# Editing a minibinder against a Gcp-like domain-containing protein

The target was a Gcp-like domain-containing protein from the Patescibacteria group.

Target sequence, possibly a single domain: MKALAILAQDINRLTVGWVEDGGLVRETEFASGPESCLSSIDRFLKEQGRSIDEAEAVLVVNGPGAFTAIRASTTLANAIAFARSIPVHTAENPTRLPLRELVAAGAFRPGNGYAVPVYDRPPHITLPKRV

Starting minibinder: QKTFDEKIEEEGLSEEELEEINKLLDEIAIMISNPKYPEKYIKKIKKLKKEKPEKFKKYFNVEDPEEPIKKFFASAKKGKLNLDNLEELLKIFL

The predicted pose of the binder on its target:
């Protein structure tokens, strides 16, 4: 099974990978933000002479992570999967393992056909008596 | 303009606001993977924009999030992954 893998838990770092039969074939880490997520994936595939049309699944780390980073990557995974009629597999990565370890561990699980984002919690608004 | 993460850091979200936006994001994620109900969520976004415009501005970086949603589904329904439409869709979440 050929799969595109996406790991973006922070707003300044994106890892894209290509997986075949449960093995990581290639990965690239981009120092890019959520607004560059799609262009970075496109560049990753083109540099290997690949097309997104070759993917038979999308693997995405659905969190926990920064709101914008997780929203962009999970929405992108769901949108690609819907447009291509391919499944989404997800992994939660609270310990921030690199993509290679997640793939090696078989951490990406078949979902209901979509990724559900999981976010880091920001600080709460300070209550008046506690300022 | 500012990203959603930057708005969170500068303005702070209440616990209630955070729960609300997380629920909306979950619903949008489901909507994208299941196109049967895009009108329901477009109505919900439009209602928020009309009734609570300051909250809408906190939650969305775009003026009319319904347009990229409609364009994406129209293209994807025909079996086409249009990268320009997908990029416009993603702007909703920045």
């Amino acid at each position: 099974m050929k799969a595109l893998a996406i790991l973006a838990q922070d707003i300044n770092r994106l890892t894209v990978g290509w997986v075949e039969d449960g093995g990581l074939v290639r990965e690239t880490e981009f120092a890019s933000g959520p607004e560059s997520c799609l262009s970075s994936i496109d560049r990753f595939l083109k540099e290997q002479g690949r097309s997104i049309d070759e993917a038979e699944a999308v693997l995405v780390v659905n969190g926990p992570g920064a709101f914008t980073a997780i929203r962009a990557s999970t929405t992108l995974a769901n949108a690609i999967a819907f447009a291509r009629s391919i499944p989404v597999h997800t992994a939660e990565n609270p310990t921030r393992l690199p993509l290679r370890e997640l793939v090696a561990a078989g951490a990406f699980r078949p979902g209901n056909g979509y990724a559900v984002p999981v976010y880091d919690r920001p600080p709460h608004i300070t209550l008046p008596k506690r300022v | 303009q500012k990203t959603f993460d930057e708005k969170i850091e500068e303005e702070g979200l209440s616990e209630e606001e955070l729960e609300e936006i997380n629920k909306l994001l979950d619903e949008i994620a489901i909507m994208i993977s299941n196109p049967k109900y895009p009108e329901k969520y477009i109505k919900k976004i439009k209602k928020l924009k009309k009734e609570k415009p300051e909250k809408f501005k906190k939650y969305f970086n775009v003026e009319d999030p319904e347009e990229p949603i409609k364009k994406f589904f129209a293209s994807a329904k025909k079996g086409k992954l249009n990268l320009d439409n997908l990029e416009e869709l993603l702007k909703i979440f920045l």

All structures and binding outcomes here were predicted computationally, and none was measured.

## The contacts around target Arg71

The starting design served as the template, the best design so far, on which each trial was built and judged. Trial 1 made the binder edits p.Leu25Trp + p.Ile92Glu. Leu25 had rested against target Arg71, while Ile92 had no lasting contact. The variant came out far behind in the prediction and was dropped. Trp25 still met Arg71, but binder Asn22 lost target Phe67. The bulky ring may have crowded this area, though Glu92 could also have contributed.

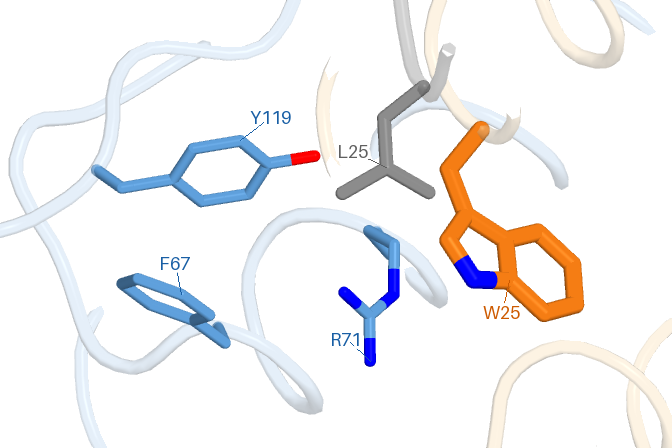
The p.Leu25Trp edit near target Phe67, Arg71 and Tyr119, with the old side chain gray, the new one orange and target residues blue. Dashes in these pictures mark polar contacts in a single prediction; the discussion ignores those that don't recur across predictions.

Trial 2, p.Ala76Leu + p.Phe93Glu, replaced an alanine lying against target Phe82 and Ala83 and a ring covering target Arg71 and Thr75. The prediction put it far behind. No reliable binding arrangement emerged, so crowding at position 76 and the loss of the ring at 93 were both only possibilities.

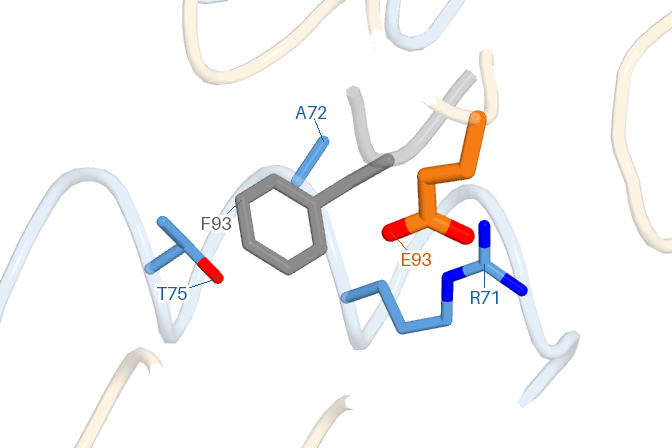
The p.Phe93Glu edit, overlaid on the template's pose, beside target Arg71, Ala72 and Thr75.

In trial 3, p.Phe4Leu + p.Asn22His, both original residues had touched target Phe67, with Phe4 also reaching Arg71 and Asn22 reaching Tyr119. The pair came out level in the prediction, so the template stayed. Leu4 only grazed target Thr68 and Arg71, while His22 kept both of asparagine's partners. This template apparently tolerated less packing at position 4, at least alongside His22.

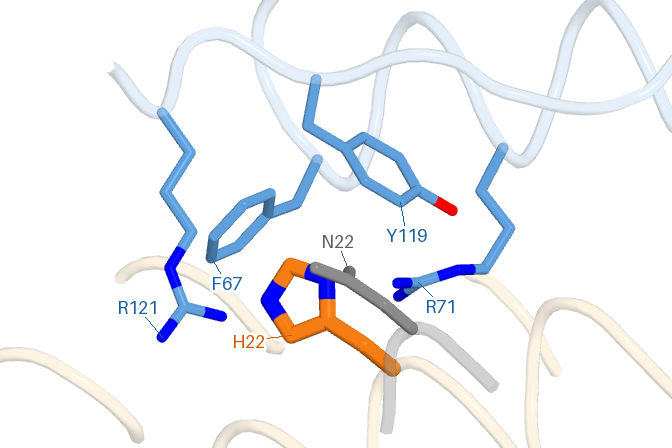
The p.Asn22His edit among target Phe67, Arg71, Tyr119 and Arg121.

## The binder's C-terminal helix and the target's Phe82 patch

Trial 4 combined p.Leu90Ile + p.Leu94Gln. Leu90 had packed against target Thr75 and Leu76, and Leu94 against Pro34, Glu35 and Thr68. This version fell behind in the prediction. Ile90 traded Thr75 for Ala72, and Gln94 kept its neighbors while hydrogen bonding to the Pro34 backbone. Elsewhere, binder Asn22 lost target Phe67, and Ser33 took over from Ile32 against target Asn78. Leucine's shape and nonpolar surface may have been worth more than the added bond.

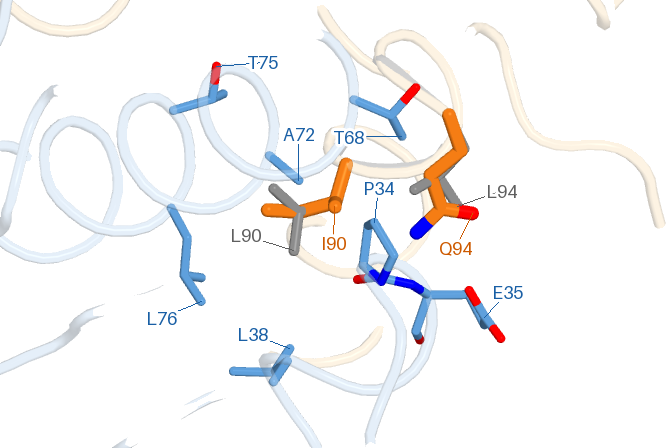
The p.Leu90Ile + p.Leu94Gln edits with target Pro34, Glu35, Thr68, Ala72, Thr75 and Leu76.

Trial 5 introduced p.Asn22Asp + p.Phe72Met, where Asn22 had met target Phe67 and Tyr119, and Phe72 had met Ala79 and Phe82. It came out far behind in the prediction. Asp22 added a salt bridge to target Arg121, but Met72 held only Ala79. Losing the aromatic contact with Phe82 plausibly cost more than an exposed charge pair could repay.

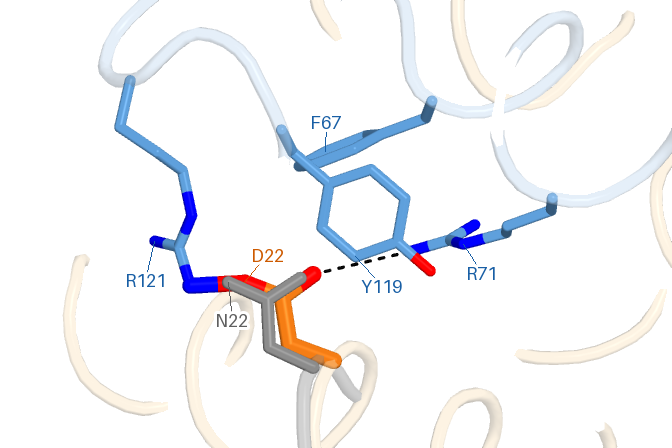
The p.Asn22Asp edit near target Phe67, Arg71, Tyr119 and Arg121.

For trial 6, the edits were p.Glu15Lys + p.Leu83Phe. Glu15 had brushed target His124, and Leu83 had leaned on target Leu38. The prediction showed a tie, and neither edit was kept. Lys15 made no persistent contact, while Phe83 touched both Leu38 and Asp42. There seemed to be room for a ring, with no evident benefit.

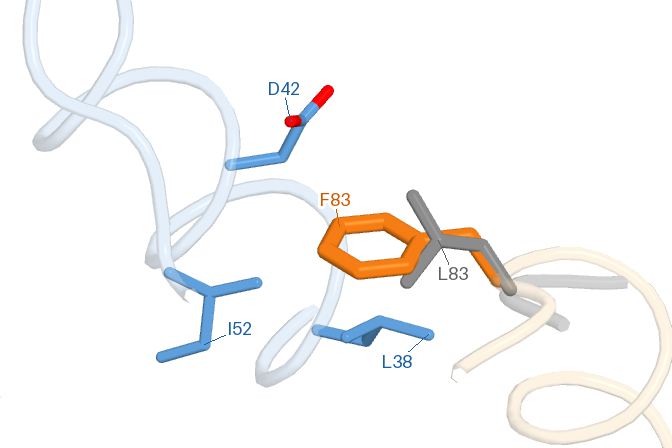
The p.Leu83Phe edit beside target Leu38, Asp42 and Ile52.

## The target's Thr75 helix and Glu35 loop

Trial 7, p.Ala29Leu + p.Glu87Gln, changed two residues that had only skimmed the target, Ala29 at Asn78 and Glu87 at Leu38. It came out ahead in the prediction and became the template. Leu29 packed against target Thr74, Thr75 and Pro117, and its backbone hydrogen bonded to Asn78. Gln87 bonded to the backbone of target Glu35, and binder Phe4 gained a backbone bond to target Thr68. Leucine probably filled unused space, while glutamine could donate a hydrogen bond and removed a negative charge near an acidic residue. Their separate shares remained unknown.

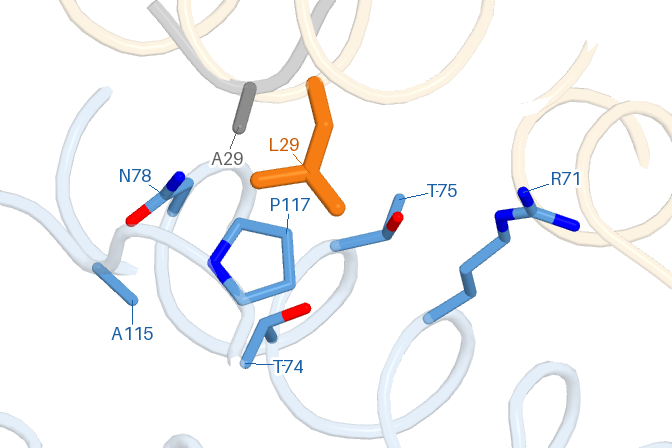
The p.Ala29Leu edit among target Arg71, Thr74, Thr75, Asn78 and Pro117.

Trial 8 applied p.Leu25Ile + p.Leu94Val to leucines touching target Arg71 and the Pro34–Glu35 loop, respectively. In the prediction it trailed the new template. Both replacements kept those partners, and Val94 added Thr68, but binder Phe4 lost its bond to Thr68 and binder Phe72 left target Phe82. Side chains that branch close to the backbone may have seated the binder differently.

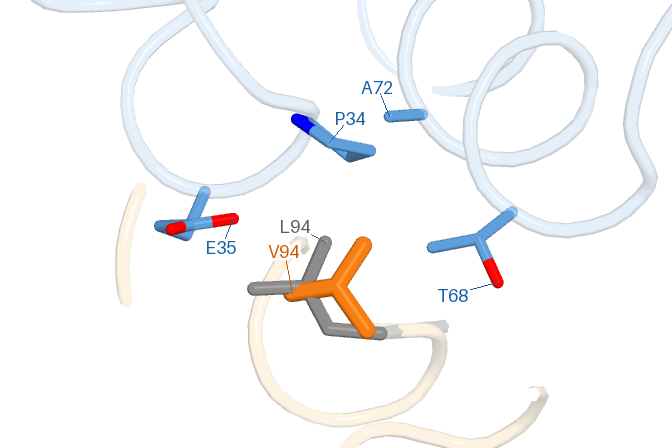
The p.Leu94Val edit with target Pro34, Glu35, Thr68 and Ala72.

Trial 9 paired p.Phe4Leu + p.Gln87Phe. Phe4 had packed on target Phe67 and bonded to Thr68, while Gln87 had bonded to the Glu35 backbone. The result lay far behind in the prediction, which could not place the binder with confidence. Since Leu4 had been tolerated on the earlier template, suspicion fell on Phe87, whose ring could not replace glutamine's hydrogen bond.

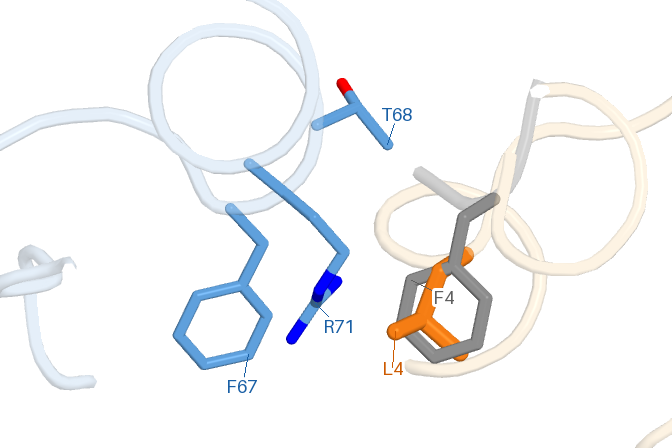
The p.Phe4Leu edit near target Phe67, Thr68 and Arg71.

## The binder's second and C-terminal helices

In trial 10, p.Leu18Met + p.Ile30Lys replaced a leucine against target Phe67 and an isoleucine against target Tyr114 and Val116. This too came out far behind in the prediction, without a dependable pose. A charge on the nonpolar Tyr114–Val116 patch was a plausible cause, but no reliable contacts were available to check it.

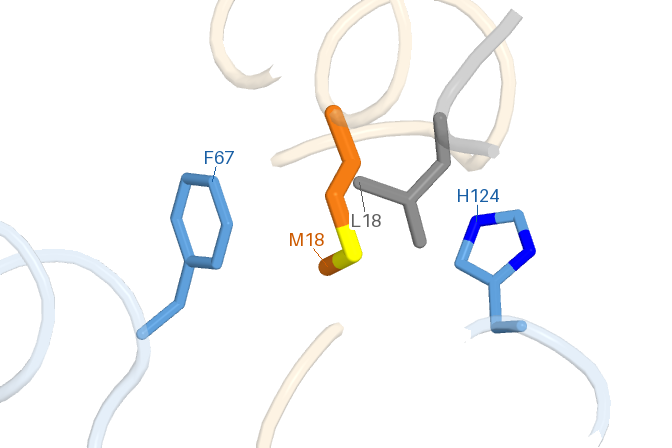
The p.Leu18Met edit with target Phe67 and His124.

Trial 11 brought p.Leu90Glu + p.Phe93Tyr. Leu90 had sat against target Ala72 and Leu76, and Phe93 against Arg71 and Thr75. The prediction placed the variant far behind. Tyr93 kept the ring's partners, while Glu90 bonded to the backbone of target Cys37 and Leu38. Binder Phe4 and Gln87 lost their hydrogen bonds. Stripping water from a carboxylate among nonpolar side chains is costly, which may explain why the new bonds were insufficient.

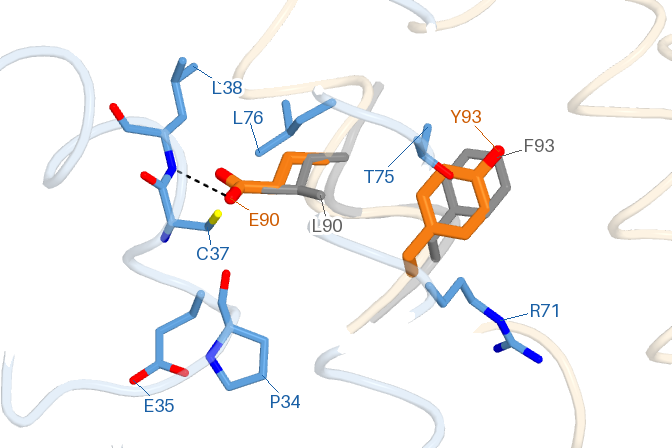
The p.Leu90Glu + p.Phe93Tyr edits with target Cys37, Leu38, Arg71, Thr75 and Leu76.

Trial 12 was p.Asp26Ile + p.Leu83His. Asp26 had packed against and hydrogen bonded to target Tyr119, and Leu83 now lay against target Asp42. The pair came out behind in the prediction. His83 touched Leu38 and bonded to Asp42, but Ile26 exchanged Tyr119 for Val116, and binder Phe4 again lost its bond. Position 26 may have needed a polar group more than extra nonpolar surface.

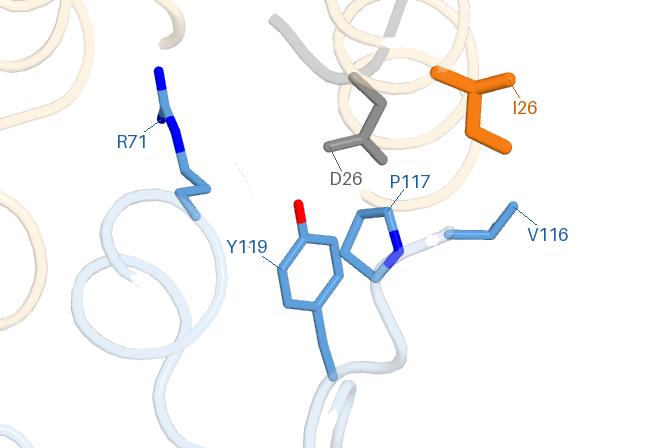
The p.Asp26Ile edit among target Arg71, Val116, Pro117 and Tyr119.

Trial 13 joined two previously seen edits, p.Leu18Met + p.Phe93Glu, at residues touching target Phe67 and target Arg71 and Thr75, respectively. It finished behind in the prediction. Met18 kept Phe67, and Glu93 kept both partners with added hydrogen bonds, but binder Ile30 lost target Tyr114 and binder Ile32 shifted from target Ala79 to Phe82. Polar bonds apparently did not repay the altered packing. Because a pose survived, Leu76 and Lys30 became likelier causes of the lost poses in trials 2 and 10.

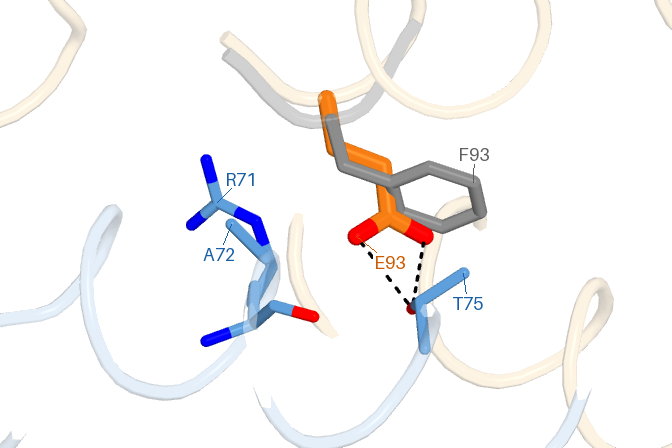
The p.Phe93Glu edit beside target Arg71, Ala72 and Thr75.

## Around target Arg71 and Asn78

Trial 14 made p.Leu25Lys + p.Tyr37Glu. Leu25 had touched target Arg71, and Tyr37, in a binder loop, had no steady partner. The prediction put this variant ahead, and it became the template. Lys25 still packed against Arg71 despite their like charges, and Glu37 made no stable contact. Binder Asp26 gained a salt bridge to Arg71 and binder Phe72 reached target Ala83, although several backbone bonds to Thr68 disappeared. Flexible lysine may have let Arg71 settle toward Asp26, but the contacts did not clearly explain the gain.

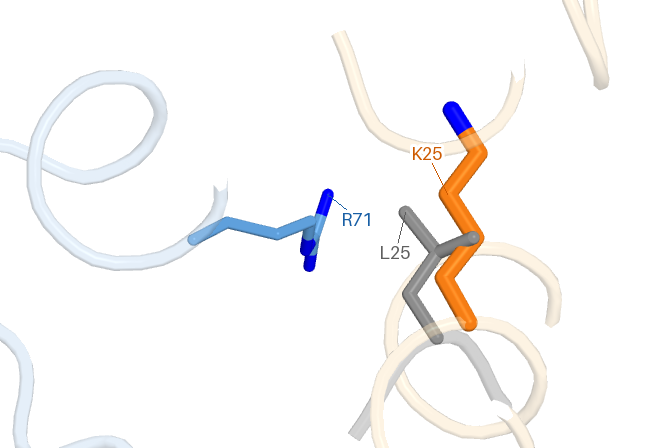
The p.Leu25Lys edit next to target Arg71.

With p.Ile32Val + p.Ser33His, trial 15 altered neighbors that both touched target Asn78, Ile32 also meeting Ala79 and Ser33 meeting Tyr114. It came out behind in the prediction. Val32 kept both partners, while His33 retained only Tyr114. Valine may have filled the space less fully, or histidine may have fitted less well than serine.

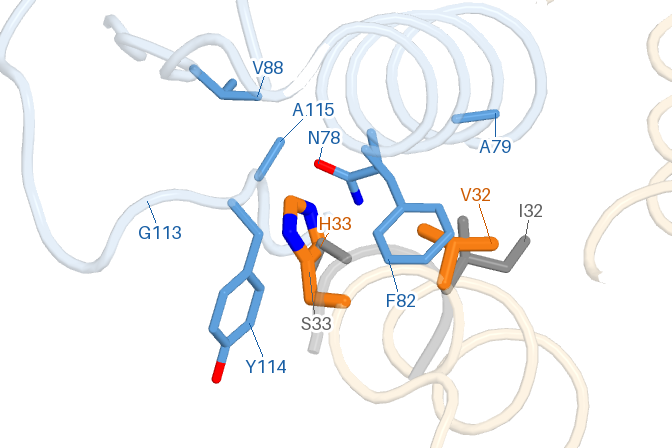
The p.Ile32Val + p.Ser33His edits near target Asn78, Ala79, Phe82 and Tyr114.

Trial 16, p.Ile32Met + p.Leu83Lys, revisited the isoleucine on target Asn78 and Ala79 and the leucine on target Asp42. Again the template stayed ahead in the prediction. Met32 swapped Asn78 for Thr75. Lys83 formed a salt bridge with Asp42 but also approached target Lys46, whose repulsion may have offset the attraction.

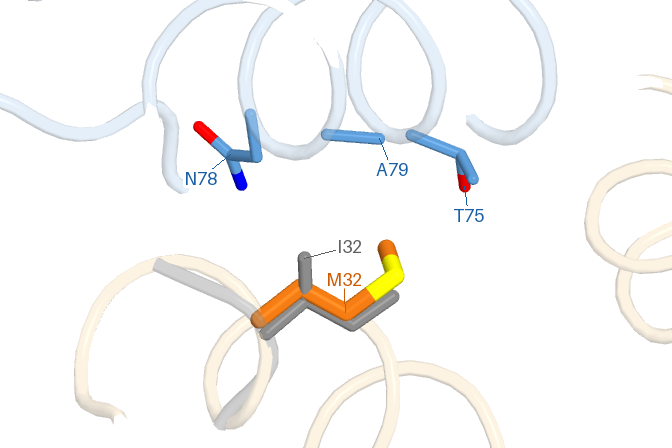
The p.Ile32Met edit with target Thr75, Asn78 and Ala79.

## The rim of the interface and beyond

Trial 17 tested p.Leu13Ala + p.Lys55Leu, in a binder loop and its fourth helix. Neither original residue had consistently touched the target. The variant came out ahead in the prediction and took over as the template. The new residues made no steady contact either, yet binder Thr3 reached target Thr68, Phe4 regained its backbone bond there, and Asp5 packed on target Ala66. An indirect effect on the binder's fold was possible, though the contacts revealed no mechanism.

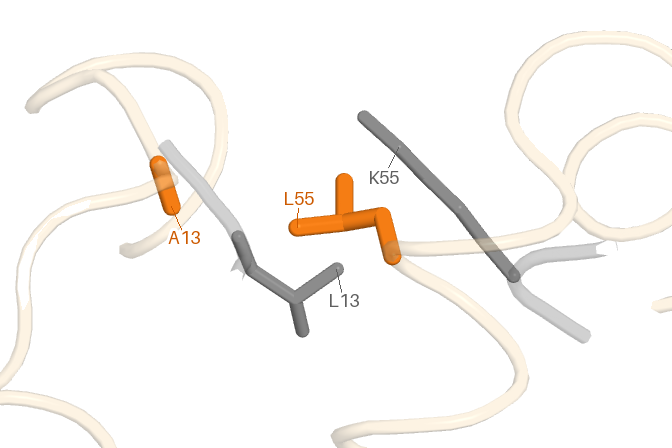
The p.Leu13Ala + p.Lys55Leu edits, with no target residue close enough to draw.

Trial 18 combined p.Glu15Arg + p.Leu89Tyr. Glu15 had packed against target His124, and Leu89 had grazed target Ala79. The prediction left this pair far behind. Arg15 lost His124, Tyr89 pressed on Thr75 and Ala79, and the pose shifted, undoing the contacts of binder Thr3 and Phe4 with target Thr68 and Pro123. The larger ring may have acted as a wedge, although Arg15 could have shared the blame.

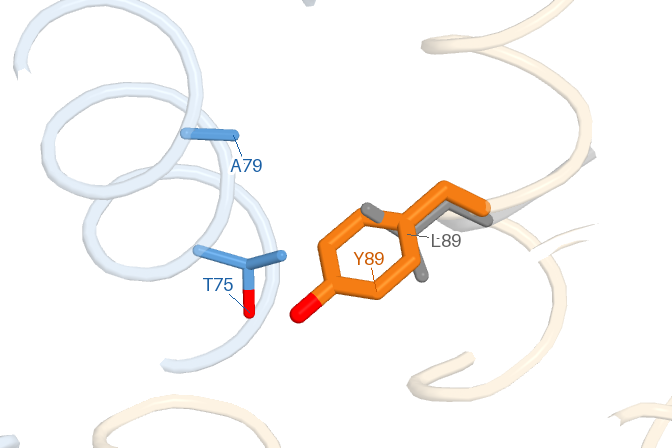
The p.Leu89Tyr edit beside target Thr75 and Ala79.

## The whole interface

The best design was the template from trial 17, carrying p.Leu13Ala + p.Leu25Lys + p.Ala29Leu + p.Tyr37Glu + p.Lys55Leu + p.Glu87Gln. It came out far ahead of the start in the prediction, with a confidently modelled interface.

Final sequence: QKTFDEKIEEEGASEEELEEINKLKDEILIMISNPKEPEKYIKKIKKLKKEKPELFKKYFNVEDPEEPIKKFFASAKKGKLNLDNLQELLKIFL

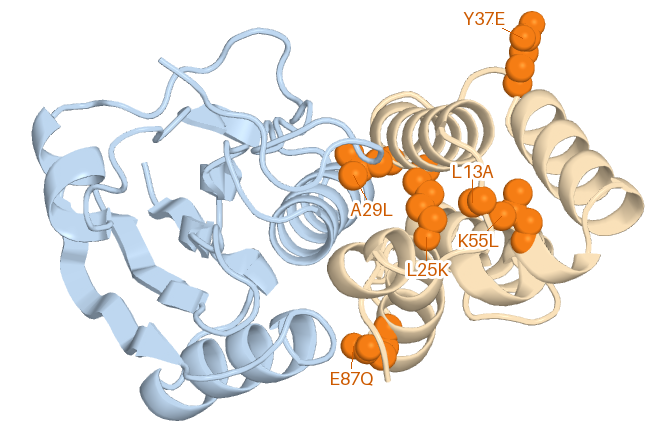
The final complex, with the target pale blue, the binder pale orange and side chains that differ from the start as orange spheres.

Every trial changed two residues, so preferences at single positions remained inferences. The predictions favored nonpolar packing along the target helix running from Phe67 to Ala83. Binder Phe4 and Ile8 covered target Phe67, Leu29 and Phe93 met Arg71 and Thr75, and Leu86 and Leu90 met Leu76. Binder Ile32 sat on target Ala79, while aromatic Phe72 and Phe73 and small Ala76 met Phe82. On the flanking target loops, binder Ile30 covered Tyr114 and Val116, and Leu94 covered Pro34.

Polar groups were favored where they had well-placed partners: binder Asp5 at target Thr68, Asp26 at Arg71 and Tyr119, and neutral Gln87 at the Glu35 backbone. Flexible lysine was accommodated at binder position 25.

The predictions argued against charges at binder positions 30, 90 and 93, against large side chains at 76 and 89 or bulky rings at 25 and 87, and against giving up the ring at 72. New hydrogen bonds and salt bridges generally did not pay when existing packing was disturbed to make them.